# Nanobody variants against a DUF4160 domain-containing protein

The target is a DUF4160 domain-containing protein from Alphaproteobacteria.

Target sequence: MPTIVKIGNIAIQIYADDHNPPHFHVVTPDHEAAVLLDSLELMVGSMDRKSLKAALEWARDNKEQLINEWNRLNP

Starting nanobody, numbered sequentially rather than by an antibody scheme: EVQLLESGGGEVQPGGSLRLSCAASGFTVSTSLMSWYRQAPGKQREWVSTIIESGSLYYAESVKGRFTISRDNAKNTLYLQMSSLRAEDTAVYYCATFDYNFRGGRILRWTYYWGQGTLVTVKP

Backbone model:
Amino acid sequence: MPTIVKIGNIAIQIYADDHNPPHFHVVTPDHEAAVLLDSLELMVGSMDRKSLKAALEWARDNKEQLINEWNRLNP
Amino acid sequence: EVQLLESGGGEVQPGGSLRLSCAASGFTVSTSLMSWYRQAPGKQREWVSTIIESGSLYYAESVKGRFTISRDNAKNTLYLQMSSLRAEDTAVYYCATFDYNFRGGRILRWTYYWGQGTLVTVKP
Repeated sequence: MPTIVKIGNIAIQIYADDHNPPHFHVVTPDHEAAVLLDSLELMVGSMDRKSLKAALEWARDNKEQLINEWNRLNP
Repeated sequence: EVQLLESGGGEVQPGGSLRLSCAASGFTVSTSLMSWYRQAPGKQREWVSTIIESGSLYYAESVKGRFTISRDNAKNTLYLQMSSLRAEDTAVYYCATFDYNFRGGRILRWTYYWGQGTLVTVKP
């Protein structure tokens, strides 16, 4: 299952066999964006400011978990 | 039509330096996610470095501190400056960009565009 956590209607996901640089996906019903793990900078796609802020705050506090999952799914 | 043409490969001694170039046409380098990959004989293609639209730079751990990705927007060209080269850096180096497809705000898929590659050989 690619979903790492749900924050309300926001899913943070890491996919297997994805391309580099390391990144995670922020998914809501209407939007999807890929965010770079190292910098927490938007790589591609779009997201409303509120959902992105919530996702980035969680990711900042849980960066080690996200890095470990990326490495497990994209050896 | 998207085209990527790498050049600048060659033979070099350990500890030496090379600069690779990737001339791009059919799209604009400065507004694209641009990457270098490499493939050693018998190994899978591996990611080396990426520059994104904002200018932020990303590197694989194996090359961090030794390689520098850059671009020249006026020439629509991507570069990889390689220094402190090691035998394990021997590979065909590829320039790449991604094309993402969206539907209803969702990422459907992504497609690589690759150059033909340029060979870098670091002598043992």

All structures and binding outcomes here are computed predictions, untested by experiment.

1. The starting nanobody is the reference, and the first swap is G105T in CDR3, where the glycine makes a backbone-to-backbone hydrogen bond with target E32. Predicted binding is essentially unchanged, so the swap is not kept. Threonine preserves that bond, adds one to the backbone of target D30 and rests against target H31. These gains may be offset as binder F102 leaves target G45 and binder R106 leaves target V27.

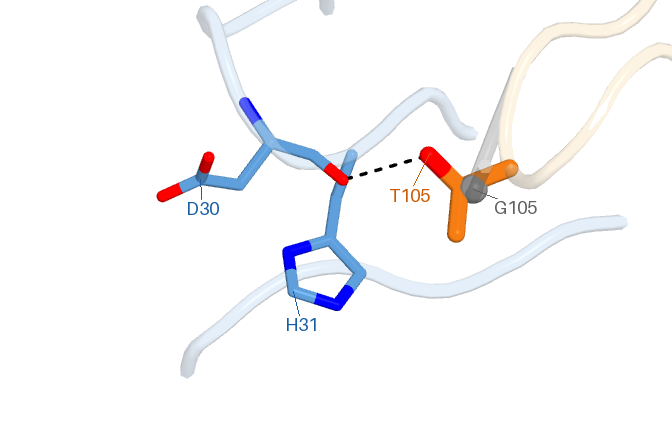
G105T near target D30 and H31, with the old side chain in gray, the new one in orange and target residues in blue. Only one of the repeated predictions is pictured each time, with dashes for its possible hydrogen bonds; the text follows the consensus of the predictions, so the two can differ.

2. Y58H replaces a CDR2 tyrosine that lies against target P21, L36, D38 and S39 and hydrogen-bonds to S39 and E41. The complex is predicted to be about as stable as before, and the reference stands. Histidine still touches target P21 and L36 but bonds to D38 instead, which suggests that the tyrosine's particular hydrogen bonds are dispensable.

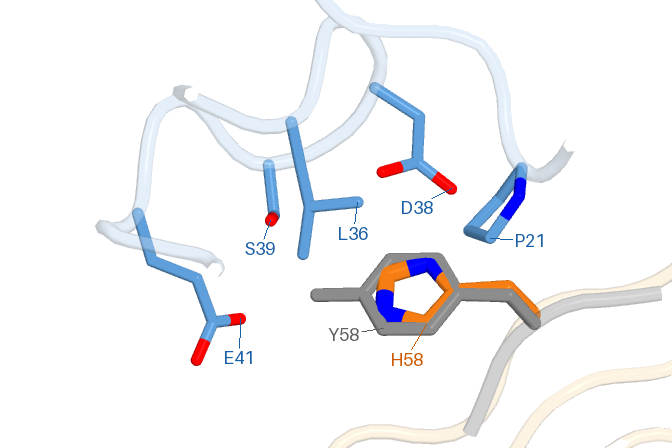
Y58H with target P21, L36, D38, S39 and E41.

3. Y100F removes the hydroxyl from a CDR3 tyrosine that hydrogen-bonds to target H19 and touches both H19 and V44. The swap is predicted to destabilize the complex and is dropped. Phenylalanine sits against target V44 and G45, and neither it nor binder F98 touches target H19. The hydroxyl probably anchors this part of the loop to that histidine.

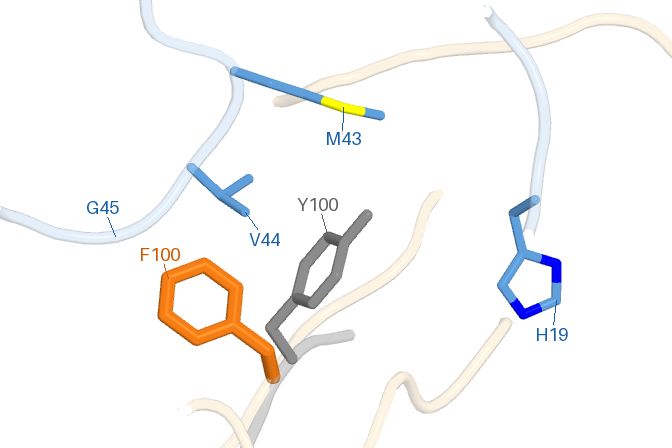
Y100F beside target H19, M43, V44 and G45.

4. G105H puts a ring on the glycine whose backbone pairs with target E32. Modelled binding stays level with the reference, which keeps its glycine. The backbone bond survives and the histidine meets target H31, while binder I107 gains target A33 and binder R106 loses target V27. The useful interaction here seems to come from the main chain.

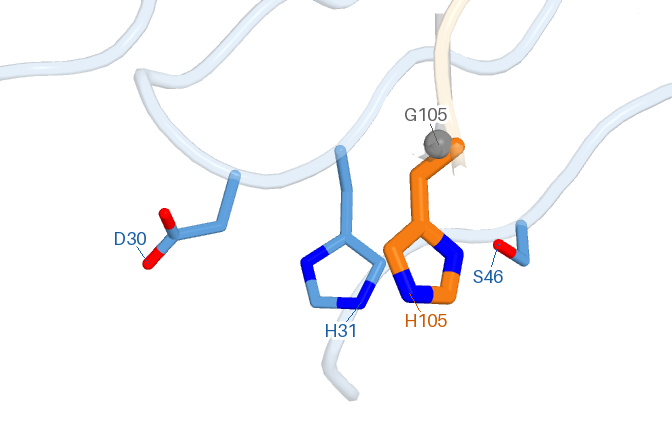
G105H with target D30, H31 and S46.

5. I52H changes a CDR2 isoleucine that rests on target L36 and E41. This variant is predicted to bind more weakly and is set aside. Histidine holds both contacts and adds a hydrogen bond to the backbone of target L42. CDR3 shifts too: binder W110 picks up target A34 and M43, but binder F98 and Y100 both release target H19. That loss, or the cost of placing a polar ring against a hydrophobic surface, may outweigh the gains.

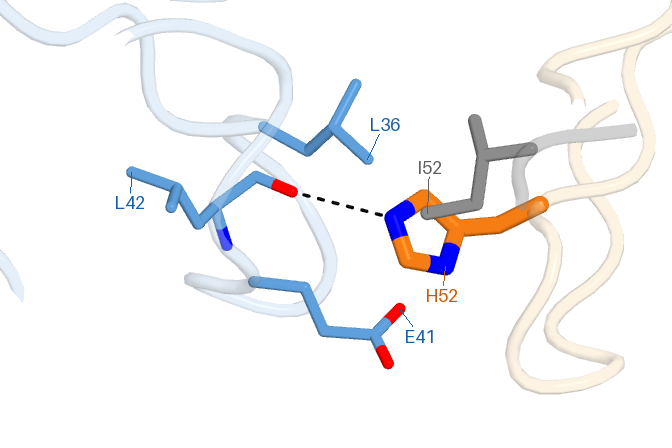
I52H next to target L36, E41 and L42.

6. L108E introduces a negative charge at a CDR3 position with no consistent target contact. The swap has no appreciable effect on predicted stability and is not carried forward. Glutamate finds no lasting partner either, so this side chain probably lies outside the interface.

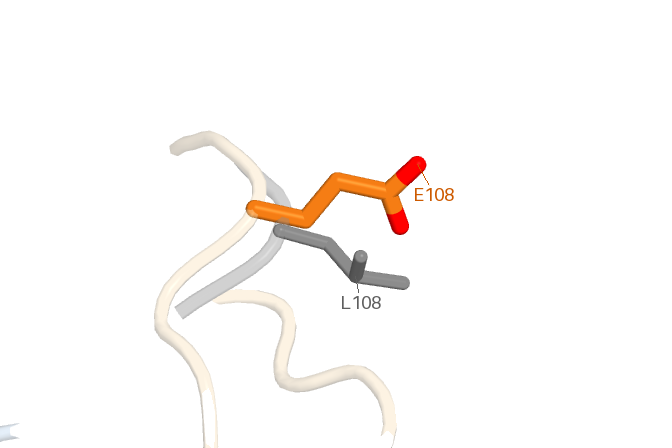
L108E, with no target residue close enough to be drawn.

7. I52N places a small amide where the isoleucine touches target L36 and E41. Binding is predicted to be far weaker, and isoleucine stays. The variant cannot be placed reliably on the target, so there are no contacts to interpret. Taken with round 5, the result suggests that this position needs a hydrophobic side chain.

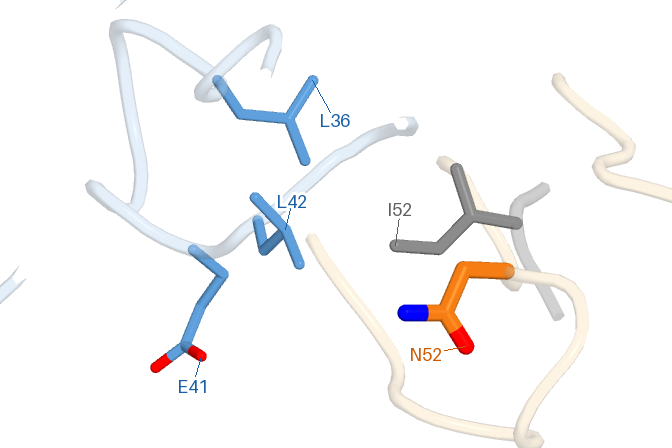
I52N with target L36, E41 and L42.

8. Y58W enlarges the ring that covers target P21, L36, D38 and S39 and bonds to S39 and E41. The change is predicted to destabilize the complex and is discarded. Tryptophan covers the same residues but makes neither hydrogen bond. Since histidine gives up those bonds without penalty, the extra bulk is the likelier problem.

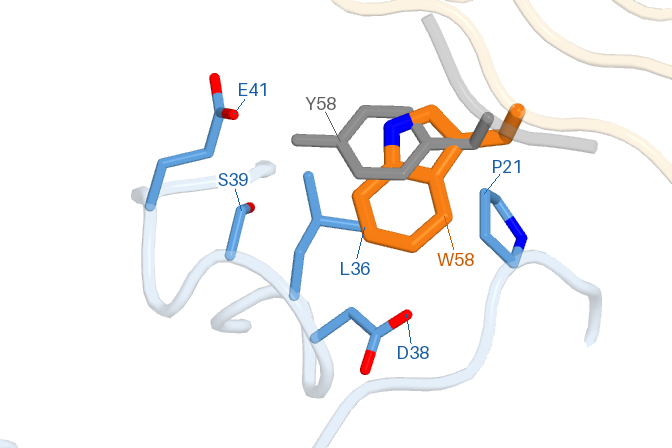
Y58W among target P21, L36, D38, S39 and E41.

9. R106W replaces a CDR3 arginine that leans on target V27 and forms a salt bridge with target E32. The variant is predicted to bind about as tightly as the reference, so arginine remains. Tryptophan loses the salt bridge and lies against target V27 and P29. Either the added nonpolar contact compensates, or the charge pair contributes little.

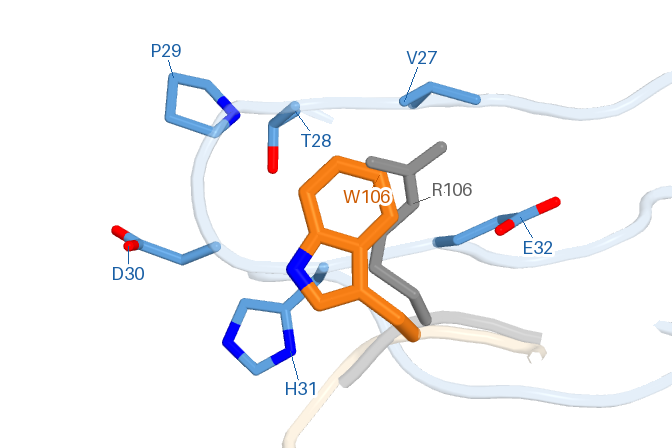
R106W along target V27, T28, P29, D30, H31 and E32.

10. F98V trims a CDR3 phenylalanine that touches target H19. The swap is predicted to stabilize the complex, and this variant becomes the reference. Valine touches the same histidine, so the contacts do not explain the gain. One possibility is that a compact, beta-branched residue fits the base of the loop with less crowding.

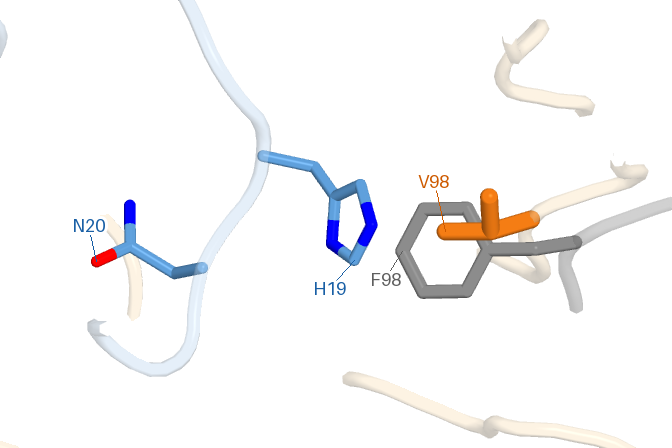
F98V beside target H19 and N20.

11. Y58V, made on the F98V background, removes the ring that meets target P21, L36, D38 and S39 and hydrogen-bonds to S39 and E41. The resulting nanobody is predicted to bind more tightly and takes over as the reference. Valine retains target P21, L36 and D38 without either bond. Nearby, binder I52 moves from target E41 to M43, and binder S54 loses its bond to target E41. With histidine neutral and tryptophan unfavorable, the site appears to reward a compact nonpolar fit more than polar bonding.

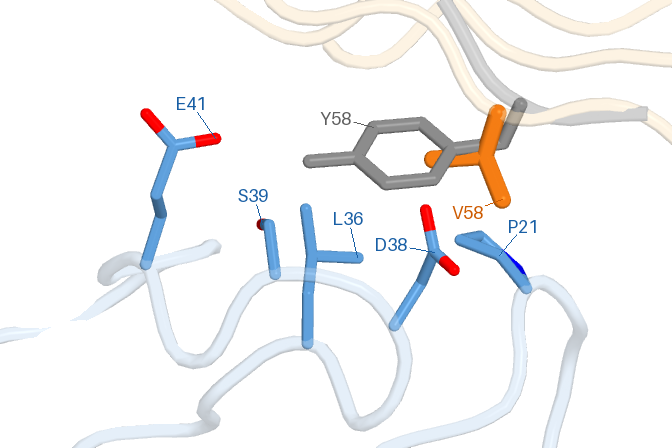
Y58V with target P21, L36, D38, S39 and E41.

12. W110K changes a CDR3 tryptophan that, in the Y58V + F98V reference, hydrogen-bonds to target D18 and lies against D18 and H19. Tighter binding is predicted, and the swap joins the reference. Lysine trades those contacts for a salt bridge with target D18, while binder Y112 loses a hydrogen bond to the backbone of target N20. A flexible, positively charged side chain probably suits the aspartate better than a bulky indole does.

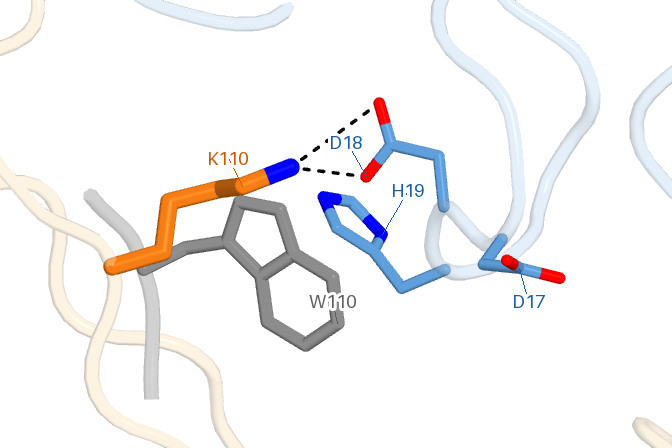
W110K near target D17, D18 and H19.

13. G105N adds an amide side chain at the glycine that pairs with the backbone of target E32. Predicted stability hardly moves, and the reference is unchanged. Asparagine keeps the pairing and both touches and hydrogen-bonds to target H31, while binder R106 shifts its packing from target V27 to E32. As with threonine and histidine, reaching target H31 seems to bring no net benefit.

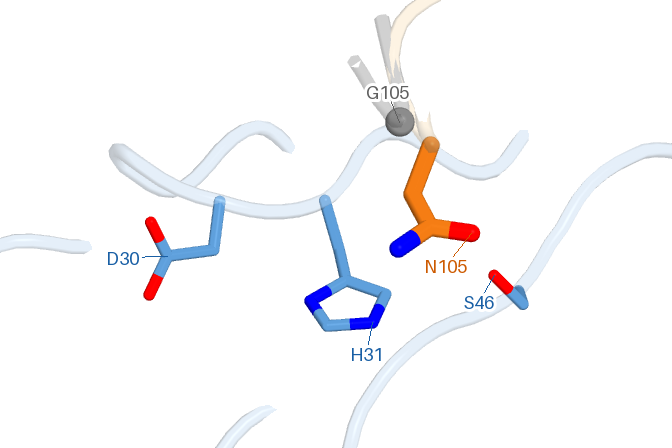
G105N with target D30, H31 and S46.

14. I107Q alters a CDR3 isoleucine that rests against target E32 and also makes a backbone hydrogen bond with it. The variant is predicted to bind more weakly and is not kept. Glutamine preserves both interactions, but binder R106 turns from target V27 and E32 toward D30 and the backbone of P29. Round 9 suggests that the lost salt bridge alone cannot account for this, so isoleucine may matter for its nonpolar surface or for holding the loop in shape.

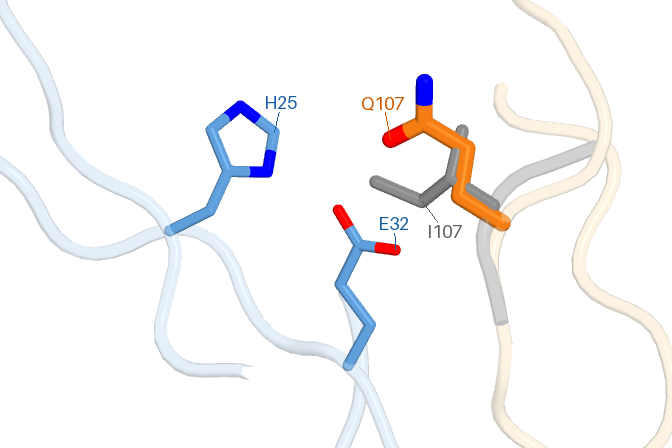
I107Q beside target H25 and E32.

15. Y112S shortens a CDR3 tyrosine that lies against target H19. The swap is predicted neither to stabilize nor to destabilize the complex, and tyrosine is retained. Serine has no persistent contact with the target, which implies that the ring's contact is peripheral.

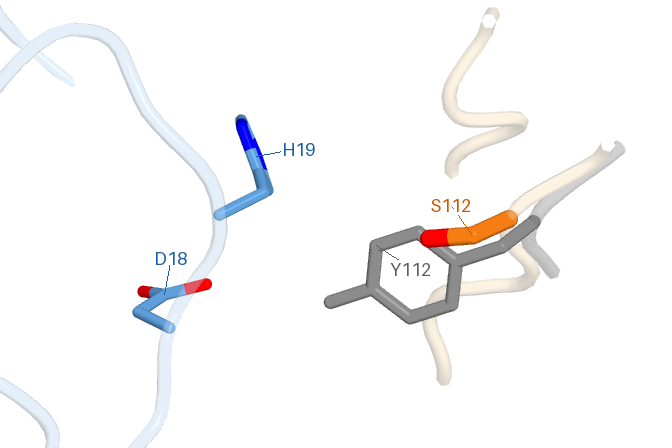
Y112S with target D18 and H19.

16. K110H replaces the lysine that forms the salt bridge with target D18. This is predicted to destabilize the complex severely, so lysine stays. Histidine settles against target H19 with no bridge to D18, and binder V98 loses its own contact with target H19. Shorter and mostly uncharged at neutral pH, histidine probably cannot supply the charge pairing and may also disturb the neighboring packing.

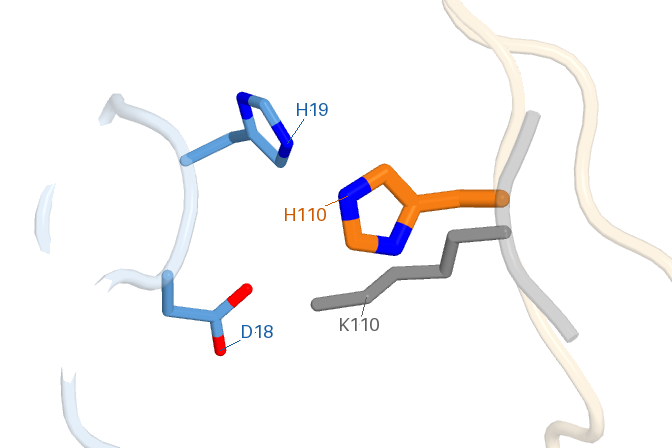
K110H next to target D18 and H19.

17. F102V shrinks a CDR3 phenylalanine that lies across target V44 and G45. The nanobody is predicted to bind much more weakly, and the swap is rejected. Valine makes no sustained target contact, although binder I107 now reaches target V44. Glycine leaves the target backbone exposed, and a broad, flat ring can probably cover that surface where a short branched side chain cannot.

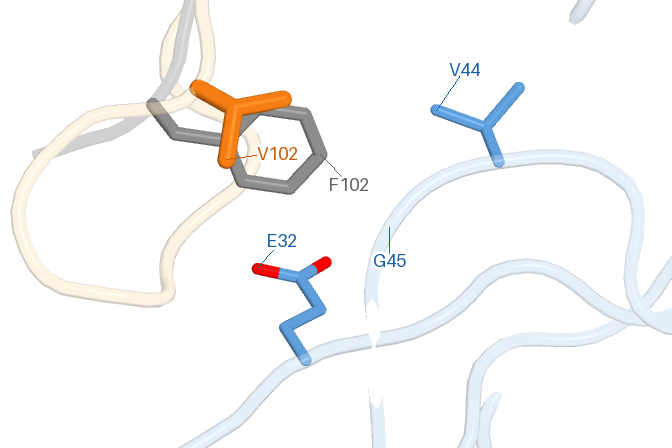
F102V with target E32, V44 and G45.

18. S56K lengthens a CDR2 serine that hydrogen-bonds to target E41. Predicted binding is comparable to that of the reference, which keeps serine. Lysine lies along the same glutamate and forms a salt bridge with it. The cost of desolvating the charges and ordering a long side chain may cancel what the pair provides.

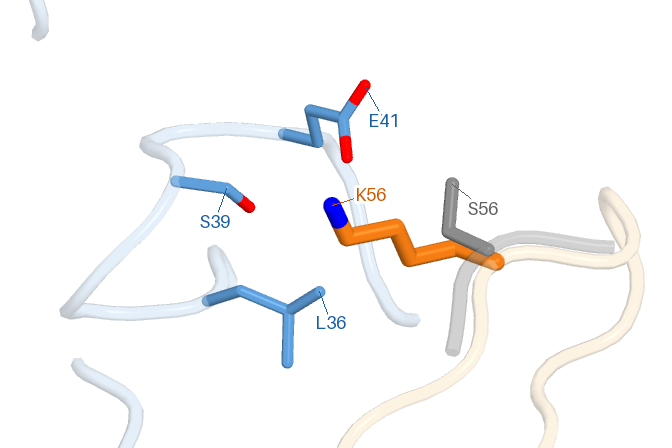
S56K near target L36, S39 and E41.

19. R106K exchanges one positive residue for another, where arginine now touches target V27 and H31 and bridges to E32. The complex is predicted to be about equally stable, and the reference holds. Lysine keeps target V27 and H31 but gives up the salt bridge for hydrogen bonds to the backbone of target T28 and P29. As with tryptophan, different contacts along this stretch appear to serve similarly well.

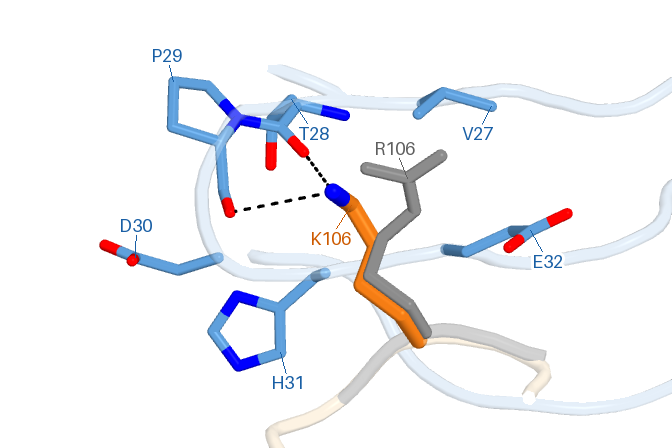
R106K along target V27, T28, P29, D30, H31 and E32.

The best design overall is Y58V + F98V + W110K. It is predicted to bind far more tightly than the starting nanobody, and its interface is modelled with confidence.

Final sequence: EVQLLESGGGEVQPGGSLRLSCAASGFTVSTSLMSWYRQAPGKQREWVSTIIESGSLVYAESVKGRFTISRDNAKNTLYLQMSSLRAEDTAVYYCATVDYNFRGGRILRKTYYWGQGTLVTVKP

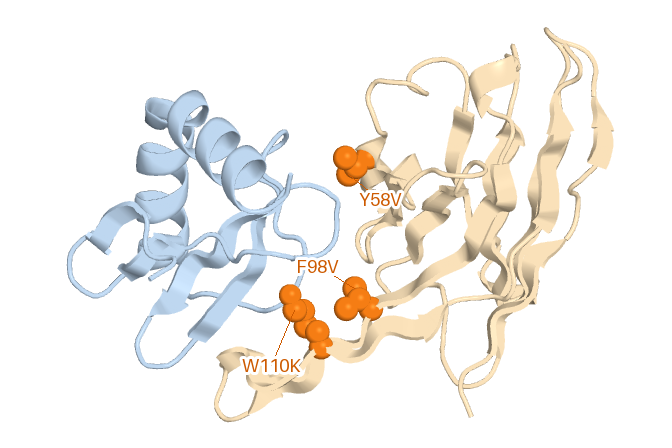
The whole final complex, with the target in pale blue, the binder in pale orange and the side chains of Y58V + F98V + W110K as orange spheres.

The predictions favor a binder whose CDR3 holds the target's D18 and H19 loop through specific polar interactions. Binder position 110 does best with a long, positive side chain, lysine, paired with target D18. Binder Y100 needs its hydroxyl for target H19, and a compact valine at binder position 98 suits that same histidine better than phenylalanine does. Elsewhere in CDR3, the models favor the aromatic ring of F102 over target V44 and G45, and the hydrophobic I107 beside target E32. The backbone bond from binder position 105 to target E32 persists with every side chain tried there.

In CDR2, the predictions favor modest aliphatic side chains: binder V58 against target P21 and L36, and binder I52 against target M43. Binder L33 also meets target M43, and binder W47 and T50 meet target P21, but no swap tests their importance.

The changes to avoid, by these predictions, are polar residues at binder position 52, tryptophan at 58, loss of the hydroxyl at 100, a short side chain at 102, glutamine at 107 and histidine at 110. Binder positions 56, 105, 106, 108 and 112 tolerate the swaps tried but gain nothing from them, even where a new hydrogen bond or salt bridge forms.